Designing a minibinder against a RapZ C-terminal domain-containing protein

The target was a RapZ C-terminal domain-containing protein from Planctomycetota.

Target sequence: MDRPRRLTLMTFGFKYGSPNTNYYFDVSFLKNPAREAQWGLFASPDETMREWVLSQPLCQSFLDTAVPLIRLLLEADDDVRIGLGCNSGRHRSVIVANELARRLKDDNVCVRIVNREEVVQ

Starting binder sequence: MTEAQRRLLERLARRAGDGPMVITIQRPDDQTEYPIPMSDLTAAELRELAPLLISVKREAERRRQ

This is the structural model for those sequences.
């Protein structure tokens, strides 16, 4: 049986401070759903917002690039911790982290998401 | 981290410019941050980046001891 691997995706908001990881992705380049008329400032994430964020061409390009890199890290390290940030850390980073986890989990990889900013509300 | 890895890190960071898709690497010894472009990496550069990231993590762990 292959050695089990752990991936921790730590979401955070840049406005609330740097991550506790030595390397991280910044997904602030994605259009912010909080600025769209259909959701406003205080909308909770829902399936429509998830689909809207993920459908951005740059989001798909990011996912297609990040997944192979993370798999290479997991080949060489059985406990990988990666930050994933946007300005507030509440929508874009959380949505992207969930999709990364979906793409990366398999029988030998346990993926855990830690959403730093959810408990601050 | 080796001298060759450090030079790769610095070269890739210069290519990032204002590009949106980066992985940011914080050096443990001086906490300098390097935004490394993801979208323009060759397959060879991508394969070199993974051991560099692991080296960064291990150096940071040593410094916490």
């Amino acid at each position: 049986m292959d050695r089990p691997r752990r991936l921790t995706l730590m979401t955070f908001g840049f406005k609330y401070g740097s991550p506790n990881t030595n390397y991280y992705f910044d997904v602030s380049f994605l259009k912010n759903p909080a600025r769209e008329a259909q959701w406003g400032l205080f909308a909770s994430p829902d399936e429509t917002m998830r689909e809207w964020v993920l459908s951005q061409p740059l989001c798909q390009s990011f996912l297609d690039t990040a997944v192979p890199l993370i798999r290479l890290l997991l080949e060489a390290d059985d406990d990988v911790r990666i930050g994933l940030g946007c300005n507030s850390g509440r929508h874009r980073s959380v949505i992207v982290a969930n999709e990364l986890a979906r793409r990366l989990k398999d029988d030998n990889v346990c993926v855990r998401i830690v959403n730093r900013e959810e408990v601050v509300q | 981290m080796t001298e060759a890895q450090r030079r790769l890190l610095e070269r890739l960071a210069r290519r990032a410019g204002d590009g949106p898709m980066v992985i940011t690497i914080q050096r443990p010894d001086d906490q300098t941050e390097y935004p490394i472009p993801m979208s323009d990496l060759t397959a060879a550069e991508l394969r070199e980046l993974a051991p560099l990231l692991i080296s960064v993590k291990r150096e940071a762990e040593r410094r916490r001891q």

All structures, and all judgments of whether binding rose, fell or held, were computed rather than measured.

The first variant, p.Leu49Gln, altered a leucine in the binder's second helix that rested on target Leu69. It was predicted to destabilize the complex severely. No reliable binding arrangement emerged, probably because a polar amide is costly to bury against leucine. The starting binder remained the working design.

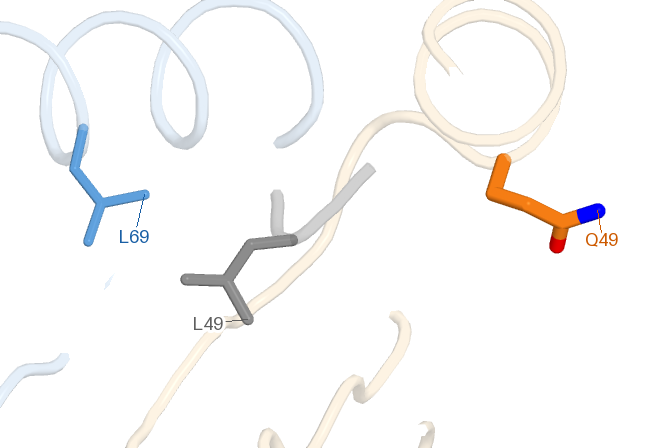
p.Leu49Gln near target Leu69, overlaid on the earlier pose, with the old side chain gray, the new one orange and target residues blue. Throughout, dashed lines are the polar contacts of just the one model drawn; the text goes by what most predictions agree on, which may be fewer bonds.

Next, p.Met21Leu was paired with p.Lys57Asn. The loop methionine lay against target Phe29, Ser61 and Phe62, while the helical lysine formed a salt bridge with target Asp77 and a hydrogen bond to the Asp79 backbone. The pair ranked about level and was not kept. Leucine preserved the methionine's contacts, asparagine met target Tyr23, and binder Arg58 took over the salt bridge, perhaps compensating for the lysine.

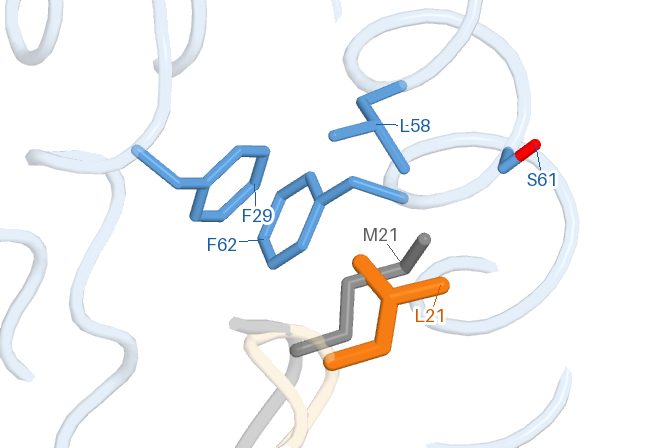
p.Met21Leu among target Phe29, Leu58, Ser61 and Phe62.

In the binder's first strand, p.Thr24Val replaced a residue that lay against target Tyr24 and paired with its backbone. Predicted affinity increased, making this the working design. Valine kept both interactions, and binder Gln26 gained hydrogen bonds to the backbone of target Pro19, Thr21 and Asn22. Exchanging a hydroxyl for a methyl plausibly suited the aromatic ring while preserving the branching that strands favor.

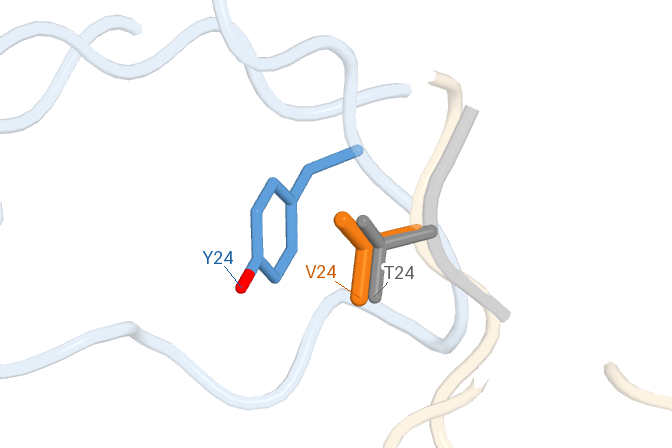
p.Thr24Val beside target Tyr24.

The replacement p.Ala60Arg lengthened a second-helix residue that only grazed target Asn22. The predicted effect was strongly negative. Arginine hydrogen-bonded to that asparagine, but binder Gln26 lost its newly gained bonds, suggesting that the bulky side chain disturbed the fit along this target loop.

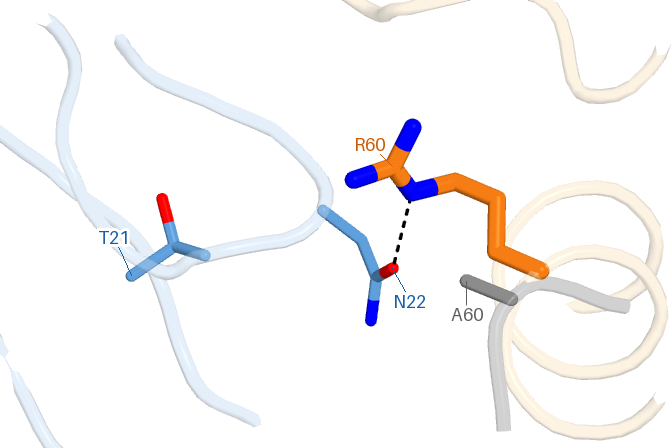
p.Ala60Arg near target Thr21 and Asn22.

With p.Met21Phe, an aromatic ring replaced the methionine facing target Phe29, Ser61 and Phe62. Predicted affinity was essentially unchanged, and the variant was set aside. The ring additionally reached target Leu58, but lost contacts at binder Gln26 and Met38 may have offset that gain.

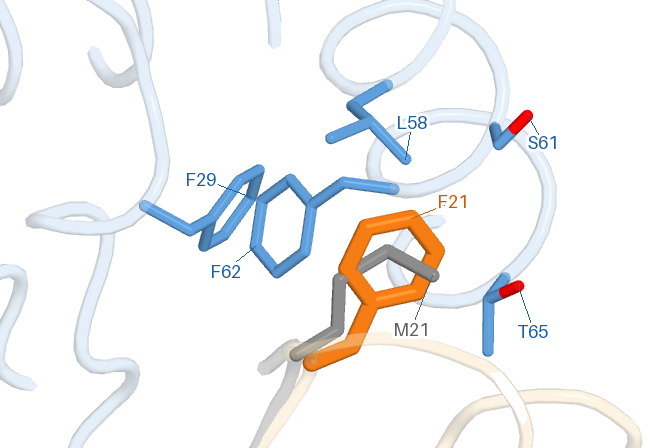
p.Met21Phe among target Phe29, Leu58, Ser61, Phe62 and Thr65.

The strand replacement p.Ile23Thr removed an isoleucine nestled against target Tyr23 and Phe25. This variant ranked worse. Threonine contacted target Tyr24 instead, pairing with its backbone, and binder Met21 left its usual patch. New backbone hydrogen bonds apparently could not repay the lost hydrophobic packing.

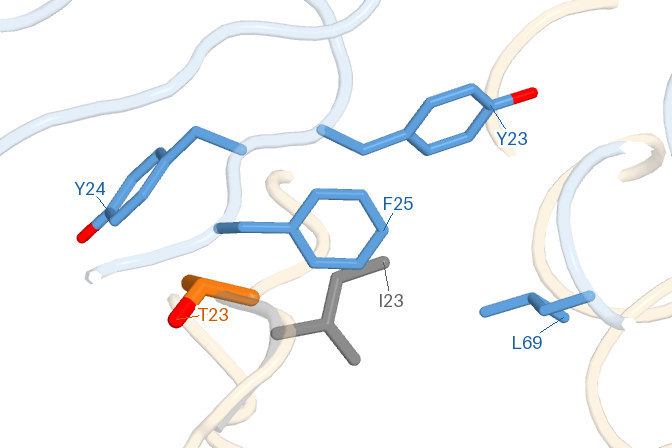
p.Ile23Thr with target Tyr23, Tyr24, Phe25 and Leu69.

The binder's loop residue Pro20 touched target Phe29, and p.Pro20Phe enlarged it. The replacement was predicted to be tolerated, without benefit, and was not retained. Phenylalanine merely brushed target Asp26 and Phe29, so its extra surface seemed to go unused.

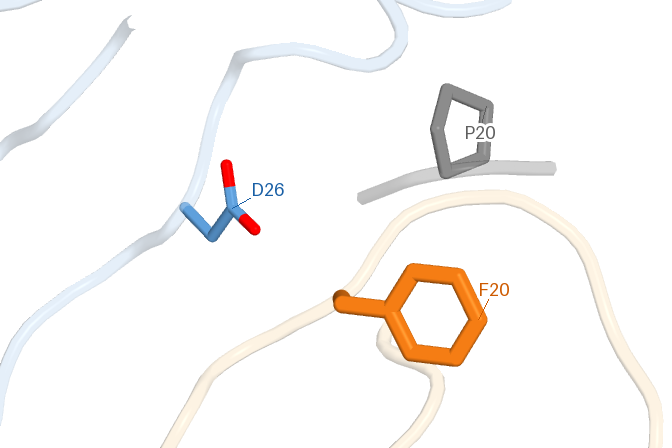
p.Pro20Phe near target Asp26, with the old binder overlaid on the new pose.

In the second helix, p.Leu53Gln changed a leucine seated among target Tyr23, Leu69 and Leu73. Predicted affinity decreased sharply. The binder could no longer be placed with confidence, and, as at binder position 49, the likely cause was a polar group in a hydrophobic contact.

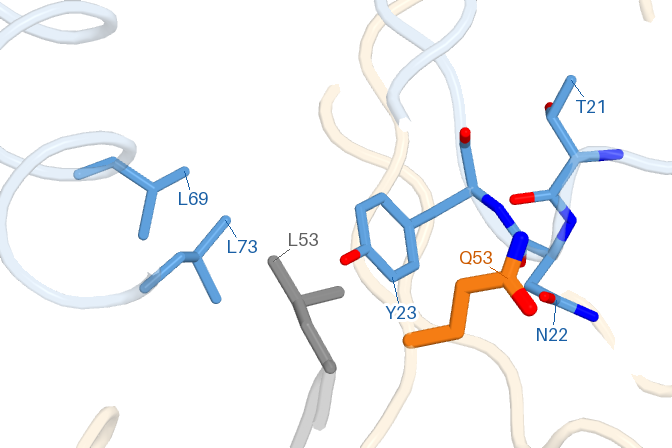
p.Leu53Gln overlaid on the earlier pose, near target Tyr23, Leu69 and Leu73.

The variant p.Met38Ser shortened a loop side chain that spanned target Phe25, Phe62, Thr65 and Ala66. It was predicted to be damaging. Serine scarcely reached target Phe62 and Thr65, and was presumably too small and polar to cover this surface.

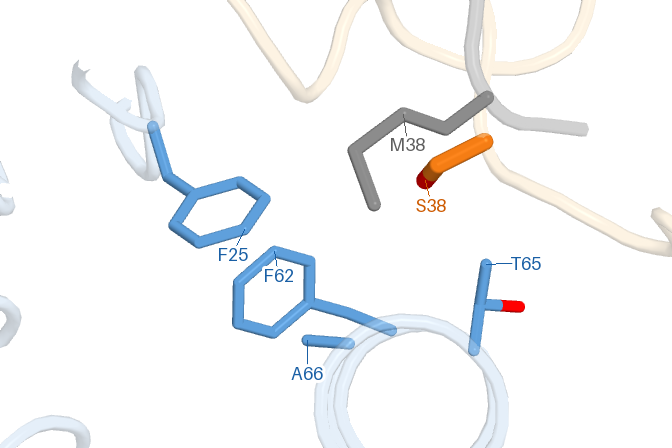
p.Met38Ser with target Phe25, Phe62, Thr65 and Ala66.

Then p.Pro20Arg and p.Lys57Ile together replaced the proline on target Phe29 and the lysine bonded to target Asp77 and Asp79. The combination ranked far worse and gave no dependable model of the complex. Isoleucine may have been a poor neighbor for the aspartates, but its effect could not be separated from the arginine's.

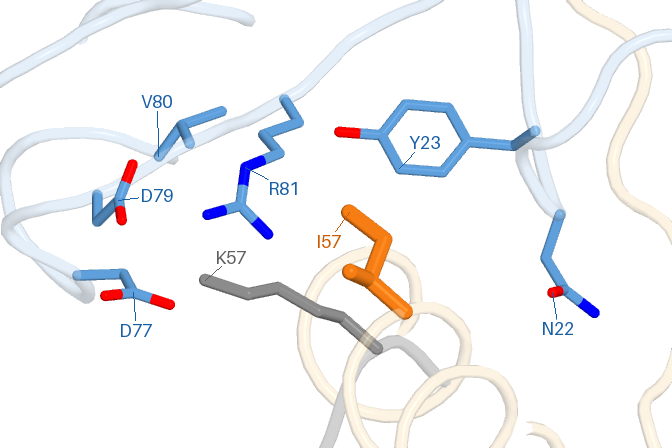
p.Lys57Ile near target Tyr23, Asp77, Asp79 and Arg81.

Near the end of the second helix, p.Arg63Leu changed a residue with no persistent target contact. It was predicted to be advantageous and joined Val24 in the working design. Leucine made no lasting contact either, so the interface did not explain the gain.

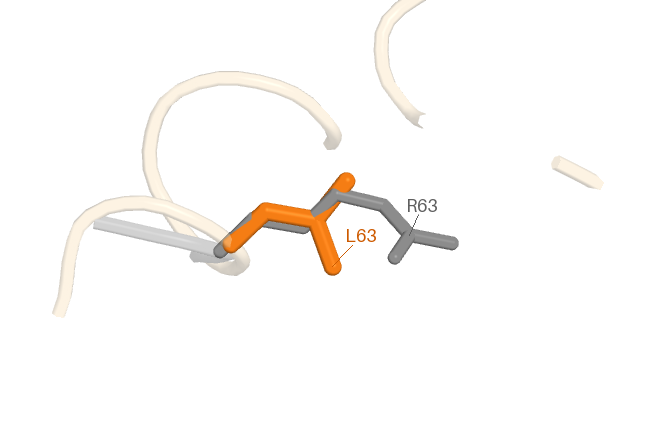
p.Arg63Leu, with no target residue close enough to draw.

On this background, p.Ala60Arg again replaced the alanine skimming target Asn22. It was predicted to destabilize the complex greatly. Arginine bonded to the asparagine, while binder Gln26 lost hydrogen bonds to target Pro19 and Asn22, and binder Val22 lost its backbone pairing with target Asp26. Crowding again seemed plausible.

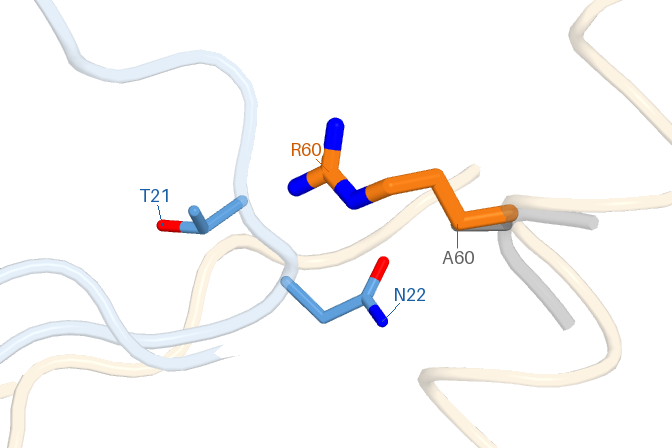
p.Ala60Arg beside target Thr21 and Asn22.

In the second strand, p.Glu33Ile removed a glutamate that both leaned on target Tyr24 and hydrogen-bonded to it. The predicted effect was negative. Isoleucine found no stable partner, and binder Gln26 lost contacts with target Asn22. The tyrosine probably favored a hydrogen-bond acceptor here.

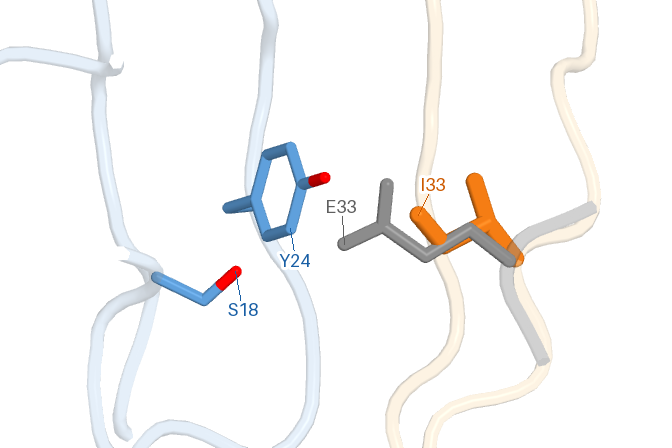
p.Glu33Ile near target Ser18 and Tyr24.

Another variant combined p.Met21Phe with p.Gln26Ile. The methionine still faced target Phe29, Ser61 and Phe62; the first-strand glutamine touched target Asn22 and Tyr24 and bonded to the backbone of Pro19 and Asn22. The pair was predicted to stabilize the complex and entered the working design. Phenylalanine added target Leu58, while isoleucine lay against target Pro19, Asn22 and Tyr24 and kept the backbone pairing with Asn22. Since p.Met21Phe alone had earlier been neutral, nonpolar packing by binder Ile26 may have made the difference, although the two could have depended on each other.

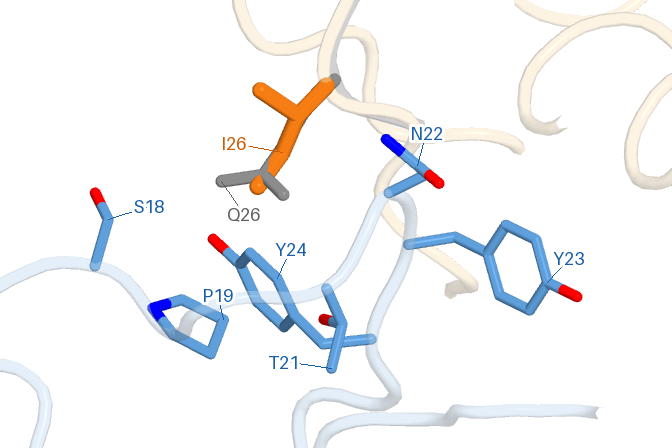
p.Gln26Ile with target Pro19, Asn22, Tyr24 and their neighbors.

With p.Leu53Ile, the leucine among target Tyr23, Leu69 and Leu73 became its isomer. Predicted affinity decreased. Isoleucine held target Tyr23 and Leu73 but missed Leu69, and binder Ala50 lost target Leu72. Branching closer to the backbone seemed to spoil the fit even though the side chain stayed hydrophobic.

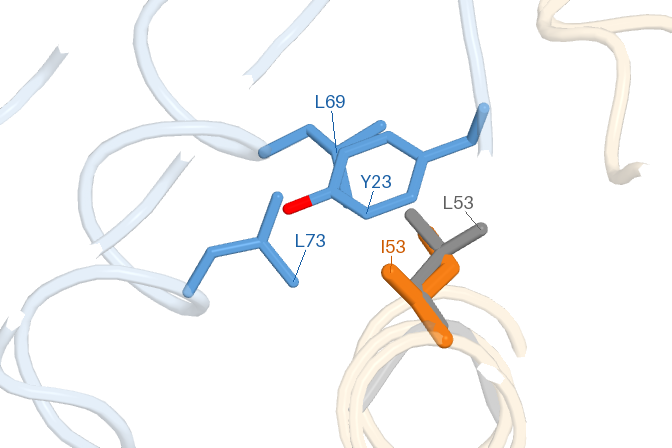
p.Leu53Ile among target Tyr23, Leu69 and Leu73.

The replacement p.Pro20Ser altered the loop proline, which now touched target Phe29 and Leu58. Its predicted effect was neutral, and proline stayed. Serine made only glancing contacts and binder Phe21 lost target Leu58, while binder Met38 regained target Phe62, possibly balancing the exchange.

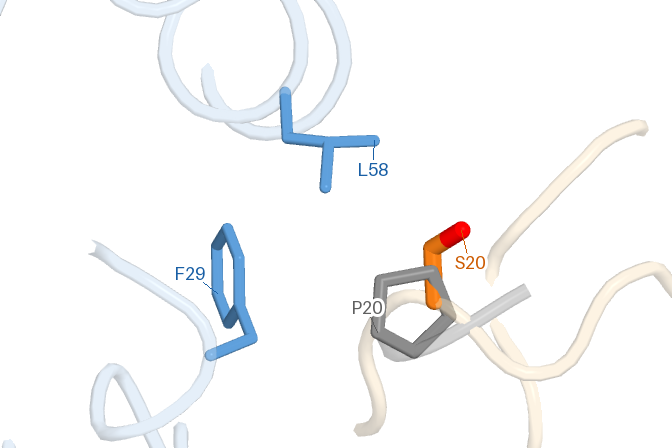
p.Pro20Ser near target Phe29 and Leu58.

That same proline was changed again when p.Pro20Ser was combined with p.Ala43Glu, at a second-helix site lacking regular target contact. The pair ranked much like the working design and was not adopted. Serine touched target Leu58 and glutamate found no steady partner, suggesting that neither position contributed much.

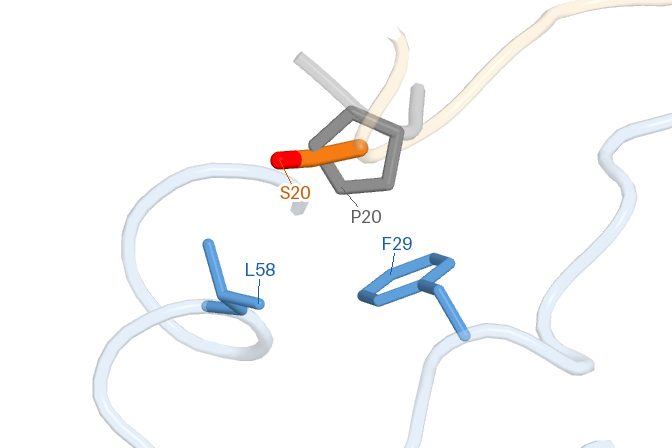
p.Pro20Ser in the paired variant, with target Phe29 and Leu58.

Within the second helix, p.Leu46Ile accompanied p.Ala60Arg. The leucine had covered target Pro68, Leu69 and Leu72, while the alanine hardly met target Asn22. The variant was predicted to be highly damaging. Isoleucine retained only target Leu69, and arginine bonded to the backbone of target Thr21. Reduced packing may have contributed, but arginine alone had already caused large predicted losses. With binder Gln26 gone, disruption of its side-chain bonds could not explain this one.

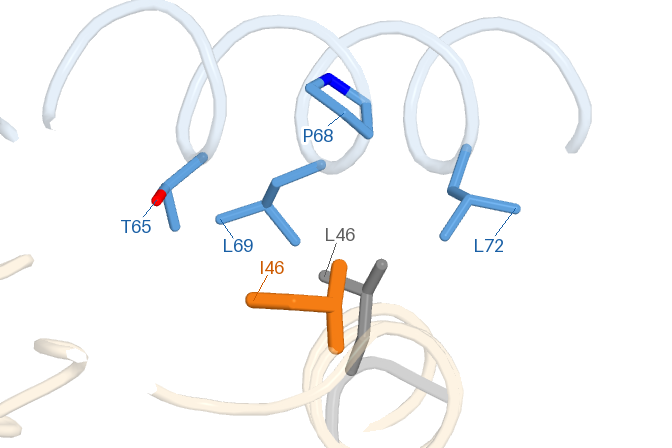
p.Leu46Ile with target Thr65, Pro68, Leu69 and Leu72.

The best design overall carried p.Met21Phe, p.Thr24Val, p.Gln26Ile and p.Arg63Leu. It ranked far better than the start, with a confidently predicted interface.

Final binder sequence: MTEAQRRLLERLARRAGDGPFVIVIIRPDDQTEYPIPMSDLTAAELRELAPLLISVKREAERLRQ

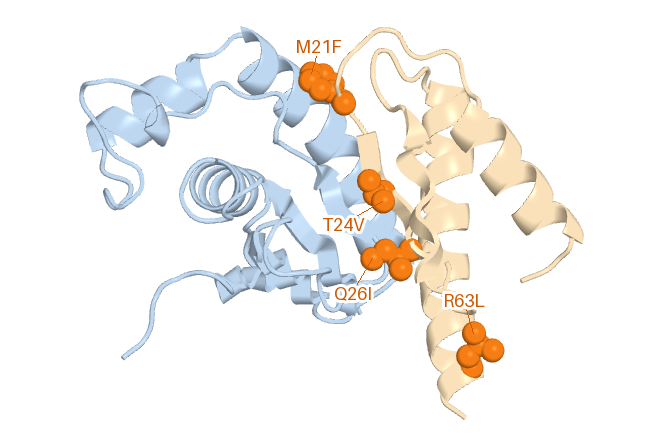
The final complex, with the target pale blue, the binder pale orange and side chains differing from the start as orange spheres.

Overall, the predictions favored a hydrophobic helix face against target Tyr23, Leu69, Leu72 and Leu73, centered on binder Leu49 and Leu53 and probably supported by Leu46. They also favored a binder strand paired with the backbone of target Asn22 and Tyr24, bearing branched nonpolar residues at positions 23, 24 and 26. Elsewhere on the binder, a long hydrophobic side chain suited position 38, a hydrogen-bonding glutamate suited 33, and methionine, leucine or phenylalanine served at 21. Leucine was preferred at 63 for unexplained reasons, and position 20 accepted serine or phenylalanine. The predictions argued against polar residues at binder positions 23, 38, 49 and 53, isoleucine at 33 or 53, Arg20 combined with Ile57, and arginine in place of the small Ala60.